Q: The target is a bacterial multi-ubiquitin domain-containing protein.

Target sequence: MEKHSNKQIIDDIIDLEQYAKKGEKPPKGKRYRIRIDKDYYVVDVSEMTGREILVLAGKTPPERFRLDQKLKGGATQKIELSDIVDLTTPGMERFMTLPLDQTEGGV

Starting minibinder: QQPGETAREFRRRLRRAFLEFLEPVAERRARYLAQGYSPEEAEEKARRYERMLAKSFLRKVLQ

Here is the predicted structure of the unmutated complex.
Amino acid sequence: MEKHSNKQIIDDIIDLEQYAKKGEKPPKGKRYRIRIDKDYYVVDVSEMTGREILVLAGKTPPERFRLDQKLKGGATQKIELSDIVDLTTPGMERFMTLPLDQTEGGV
Amino acid sequence: QQPGETAREFRRRLRRAFLEFLEPVAERRARYLAQGYSPEEAEEKARRYERMLAKSFLRKVLQ
């Protein structure tokens, strides 16, 4: 017997912060809006490596930066450069970057 | 373009920044292959992603 395929999402851009507030898994879509630090980015994939996320945000070379994922409820998780992040993970609020070497100390 | 930077220096800086996107393309292609896409599909998907990524990165770099 035939099997009905998944219904396509009608929204062109899925706002991941919105779904994180609800604690719900974001629907599948063509584009996602993600937050990295204070800025927003639109991507057309549902998964990205830590390297890809850092390059997207202009944090290059990516080996010089730490990347964290902030989840609903306040938890943070470090993302390694080779880790694959599923952008549709329920509760994913935003990404945060930090230079690995801050020897300048704000001087 | 940075203060004191010649057009030649600016183009070189952009070329070097662009090369940093090539590493993500290779990684993404490998992931698509592992997911079962054909080599041609994997390359096409990875290059489409590279164009999207490059637009965002160049916008940030040129600010």

A: All structures and outcomes here are computed from predictions of the binding interface, not measured.

Q: In the first round, binder Y49 on helix 2 rests against target V45, M48 and E52. Does Y49E retain, exceed or fall short of the starting design's binding?

A: It is predicted to fall far short, with no reliable placement on the target. Glutamate probably sacrifices hydrophobic packing while bringing negative charge near target E52.

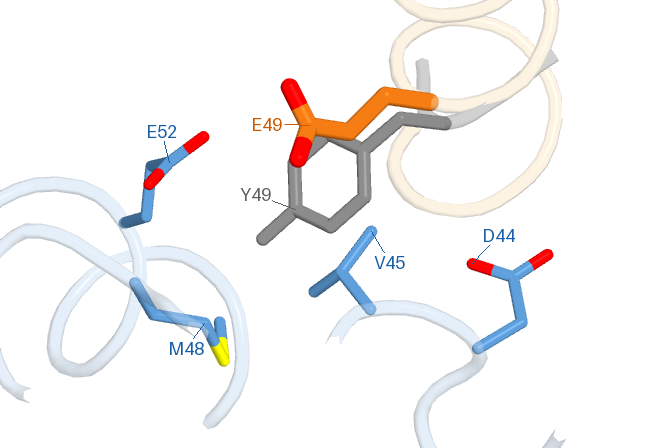
Y49E overlaid on the earlier pose, with the old side chain gray, the new one orange, and target D44, V45, M48 and E52 blue. Only one of the repeated predictions is pictured each time, with dashes for its possible hydrogen bonds; a bond that most other predictions lack is treated as absent in the text.

Q: Binder R28 on helix 1 hydrogen-bonds to the target's E47 backbone and salt-bridges to its E52. True or false: R28K changes binding very little.

A: False; predicted binding deteriorates sharply, and the docking becomes uncertain. Lysine keeps the charge, so arginine's reach and hydrogen-bonding geometry seem to matter.

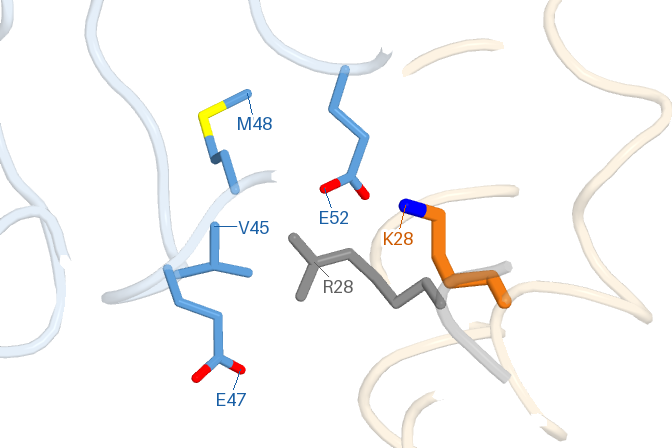
R28K overlaid on the earlier pose, near target V45, E47, M48 and E52.

Q: Back at binder Y49, against target V45, M48 and E52, is Y49K a poorer binder than the running best?

A: Yes, it is predicted to be poorer, with no settled pose. Both charges lose here, suggesting that this patch prefers a hydrophobic ring.

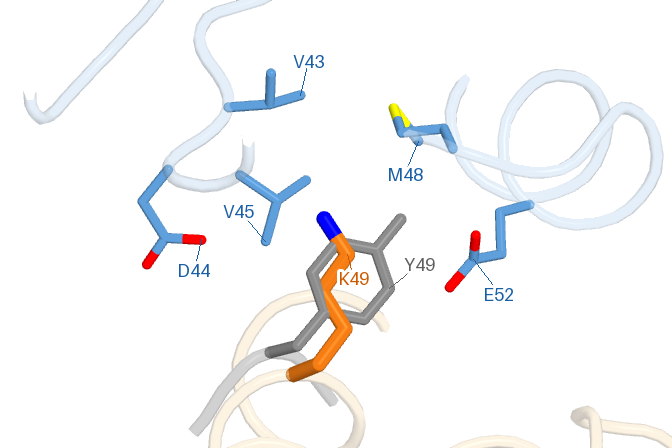
Y49K overlaid on the earlier pose, near target V45, M48 and E52.

Q: Binder R48 on helix 2 only grazes target D44. How would the binder fare with R48E?

A: Likely worse than the running best, and its modelled position is unclear. Glutamate may repel target D44, though so slight a contact is thin evidence.

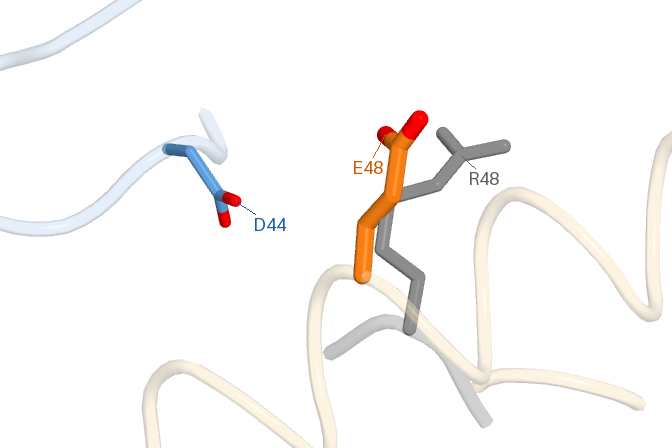
R48E beside target D44.

Q: Binder E20 on helix 1 has no consistent target contact. If E20I were made, would binding suffer?

A: No, it is expected to hold steady. Isoleucine meets the target loop at T60, P61 and P62, while binder Y49 loses target M48, perhaps cancelling the benefit. The substitution is not kept.

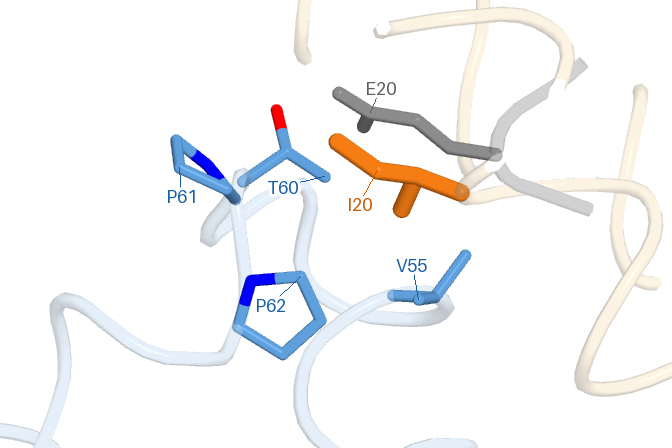
E20I beside target V55, T60, P61 and P62.

Q: Binder Q35 on helix 1 brushes target E47. Is Q35Y a gain or a loss?

A: A large predicted loss, with no dependable pose. The ring may be awkward to accommodate, but the faint original contact does not explain the drop.

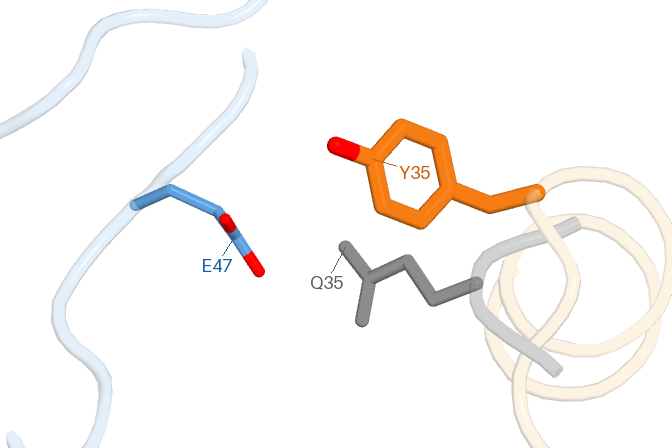
Q35Y overlaid on the earlier pose, near target E47.

Q: Binder L53 on helix 2 lies against target L56. Does L53D retain, exceed or fall short of the running best's binding?

A: It falls far short in the prediction and cannot be placed reliably. Burying a charge against the target's leucine is probably costly.

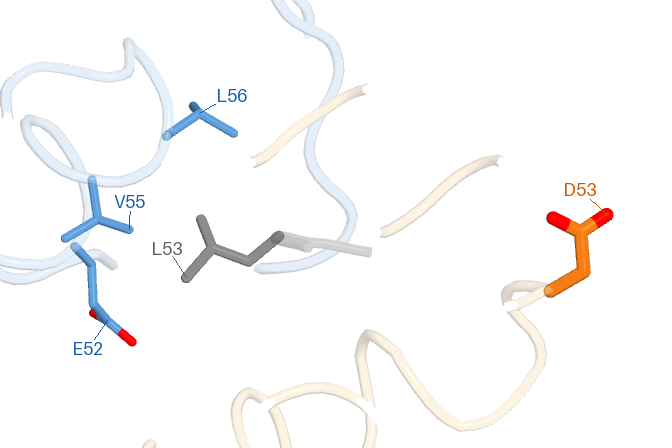
L53D overlaid on the earlier pose, near target E52, V55 and L56.

Q: Binder S56 on helix 2 touches target L56 and hydrogen-bonds to its backbone. True or false: S56I changes binding very little.

A: True, as modelled. Isoleucine contacts target Y41 and L56, and binder K60 takes over the backbone hydrogen bond. However, binder Y49, L53 and F57 lose target M48, L56 and T60, respectively. The changes seem to balance, and the starting design remains the running best.

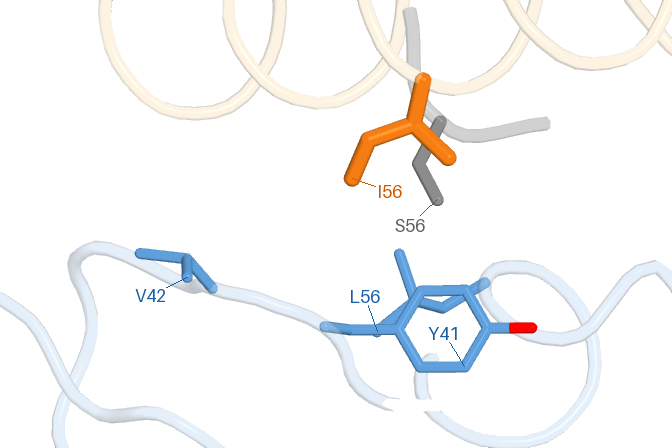
S56I beside target Y41, V42 and L56.

Q: The next round combines E23W, E27P, R31D and R48Y. On binder helix 1, E23 salt-bridges to target R51, R31 does so to target E52, and E27 has no regular partner; binder R48 skims target D44. Is this variant a poorer binder?

A: Yes, far poorer by prediction, with no clear docking. Lost salt bridges, added acids facing an acidic surface, or proline distorting the helix could each contribute.

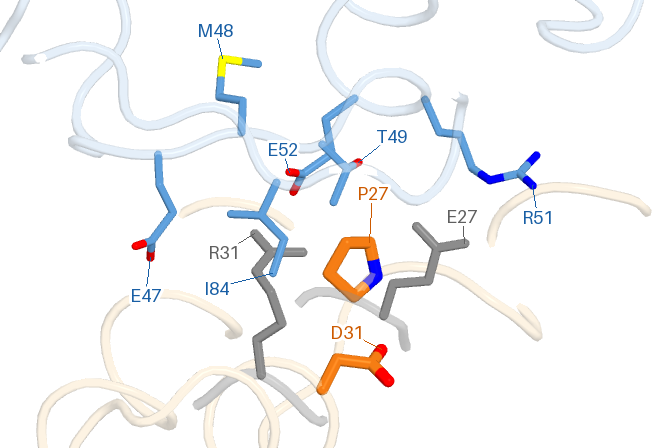
R31D and E27P overlaid on the earlier pose, near target E47, T49, R51 and E52.

Q: Were the binder to carry only E27R, at that same unengaged position, how would it fare?

A: Likely better, according to the prediction, so E27R joins the running best. Arginine lies against target R51 despite their like charges. Binder P24 gains target V55 and binder M52 gains target D44, while binder Y49 loses target M48 and E52, and binder L53 loses target L56. A shift in packing may help, but the contacts give no clear explanation.

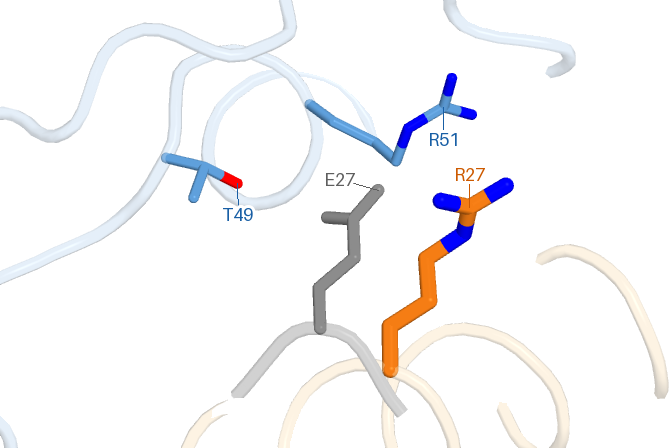
E27R beside target T49 and R51.

Q: Binder K60 on helix 2 now hydrogen-bonds to the backbone of target L56. Would binding suffer with K60N?

A: Yes, modelled binding suffers greatly, and the pose is uncertain. Asparagine is shorter and neutral, so it may lack the reach or charge needed here.

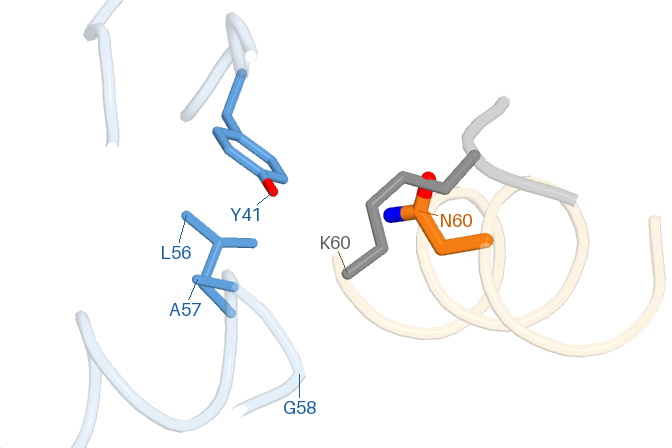
K60N overlaid on the earlier pose, near target Y41, L56, A57 and G58.

Q: Next come R28K, M52Y, S56R and K60M together. Binder R28 engages target V45, E47 and E52, and binder M52 on helix 2 covers target V43 and D44. Binder S56 grazes target Y41 and L56, and binder K60 has its backbone hydrogen bond. Gain or loss?

A: A heavy computed loss, with no trustworthy placement. R28K alone is damaging in the starting design and may suffice here, but the other substitutions cannot be judged separately.

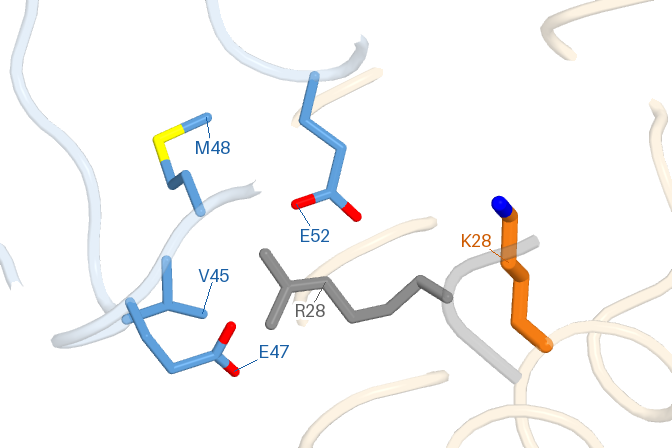
R28K overlaid on the earlier pose, with target V45, E47, M48 and E52.

Q: Binder E20 now lightly touches target V55 and T60. Does E20L retain, exceed or fall short of the running best's binding?

A: It is predicted to exceed it, and is carried forward. Leucine settles against target T60, and binder Y49 regains target E52. A nonpolar side chain may suit this loop, although isoleucine's neutral result suggests that shape or the surrounding sequence also matters.

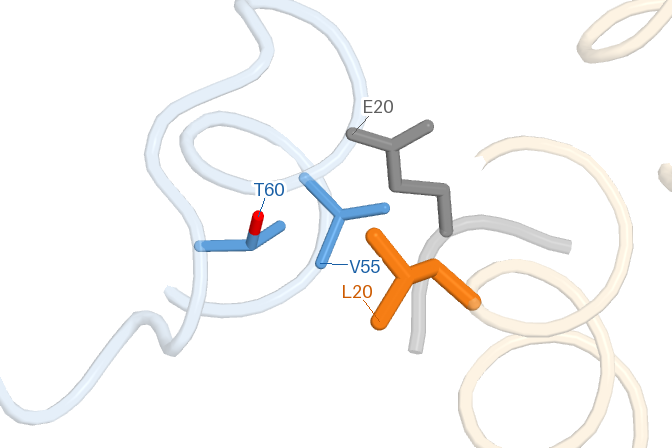
E20L beside target V55 and T60.

Q: Consider R31K, Y32I, M52W and K60E. Binder R31 salt-bridges to target E47 and E52, and its neighbor Y32 brushes target V45. Binder M52 meets target V43 and D44, while binder K60 leans on and hydrogen-bonds to target Y41. True or false: together they change binding very little.

A: False; expected binding deteriorates severely, leaving the docking unresolved. Weakened salt bridges, crowding by tryptophan and charge reversal near target D39 are all plausible causes, none of them isolated.

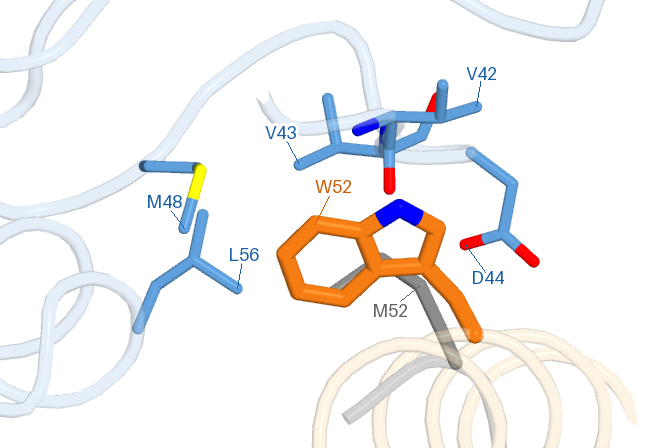
M52W overlaid on the earlier pose, near target V43, D44, M48 and L56.

Q: Now take L20A, F21L, P24A and Y49F. On helix 1, binder L20 touches target T60, and binder F21 and P24 touch target V55. Binder Y49 meets target V45 and E52. Is this variant a poorer binder?

A: No, it is predicted to be far better, and becomes the running best. Binder A20 and L21 keep their predecessors' partners, A24 meets target R51, and binder F49 covers target V45, M48 and E52. Binder E23 recovers its salt bridge with target R51, though like charges also approach: binder R16 to target R64, and binder E23 to target E63. Removing proline may steady the helix, and phenylalanine may suit the hydrophobic patch, but no single substitution can take the credit.

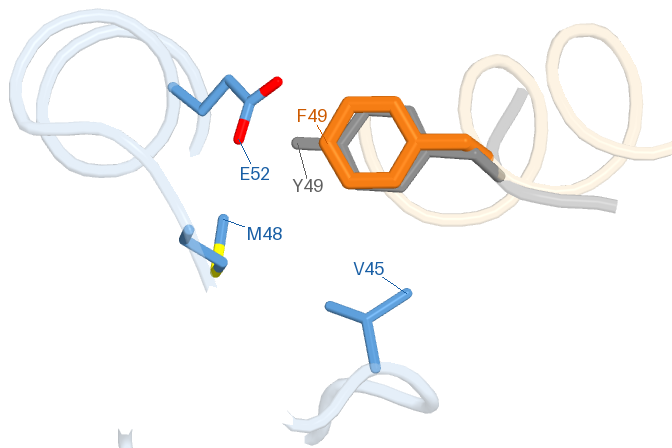
Y49F beside target V45, M48 and E52.

Q: Binder L21 rests on target V55. How would the binder fare with L21W?

A: Likely on par with the running best. The modelled tryptophan also rests on target V55, so its extra bulk apparently adds little. Leucine stays.

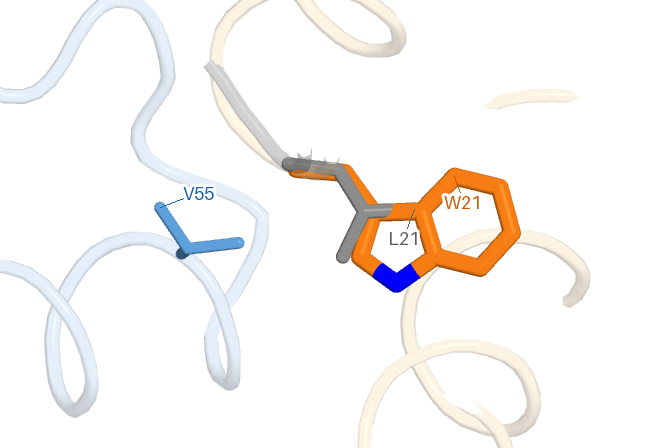
L21W beside target V55.

Q: Which design is best overall?

A: The one carrying E20A, F21L, P24A, E27R and Y49F. It has a confidently modelled interface and is predicted to bind far better than the start.

Final sequence: QQPGETAREFRRRLRRAFLALLEAVARRRARYLAQGYSPEEAEEKARRFERMLAKSFLRKVLQ

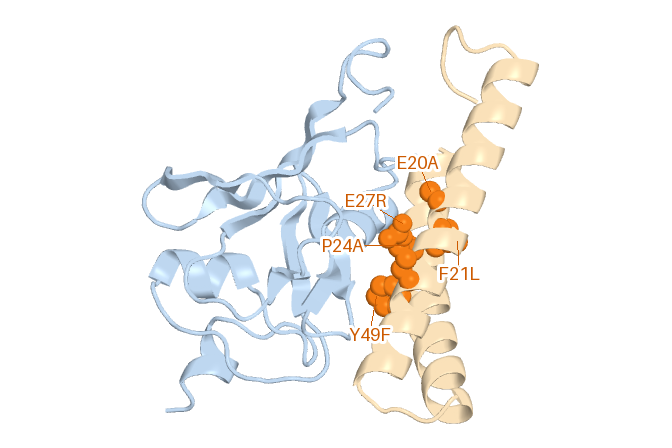
The final complex, with the target pale blue, the binder pale orange and side chains that differ from the start as orange spheres.

Q: What does this target want from a binder?

A: The predictions favor arginines at binder positions 28 and 31, facing target E47 and E52; lysine is no replacement at 28, while 31 is changed only in combinations. They also favor hydrophobic packing along helix 2: an aromatic ring at 49 against target V45 and M48, methionine at 52 against target V43, and leucine at 53 and phenylalanine at 57 over the target's V55–L56 patch. A long, positive lysine at binder position 60 reaches target D39 and Y41.

On helix 1, the favored combination has nonpolar A20 and L21 against target T60 and V55, with binder E23, A24 and R27 around target R51. Extra bulk at binder positions 21 and 56 brings no predicted gain. The predictions argue against either charge at binder position 49, acids at 48 or 53, tyrosine at 35 and asparagine at 60.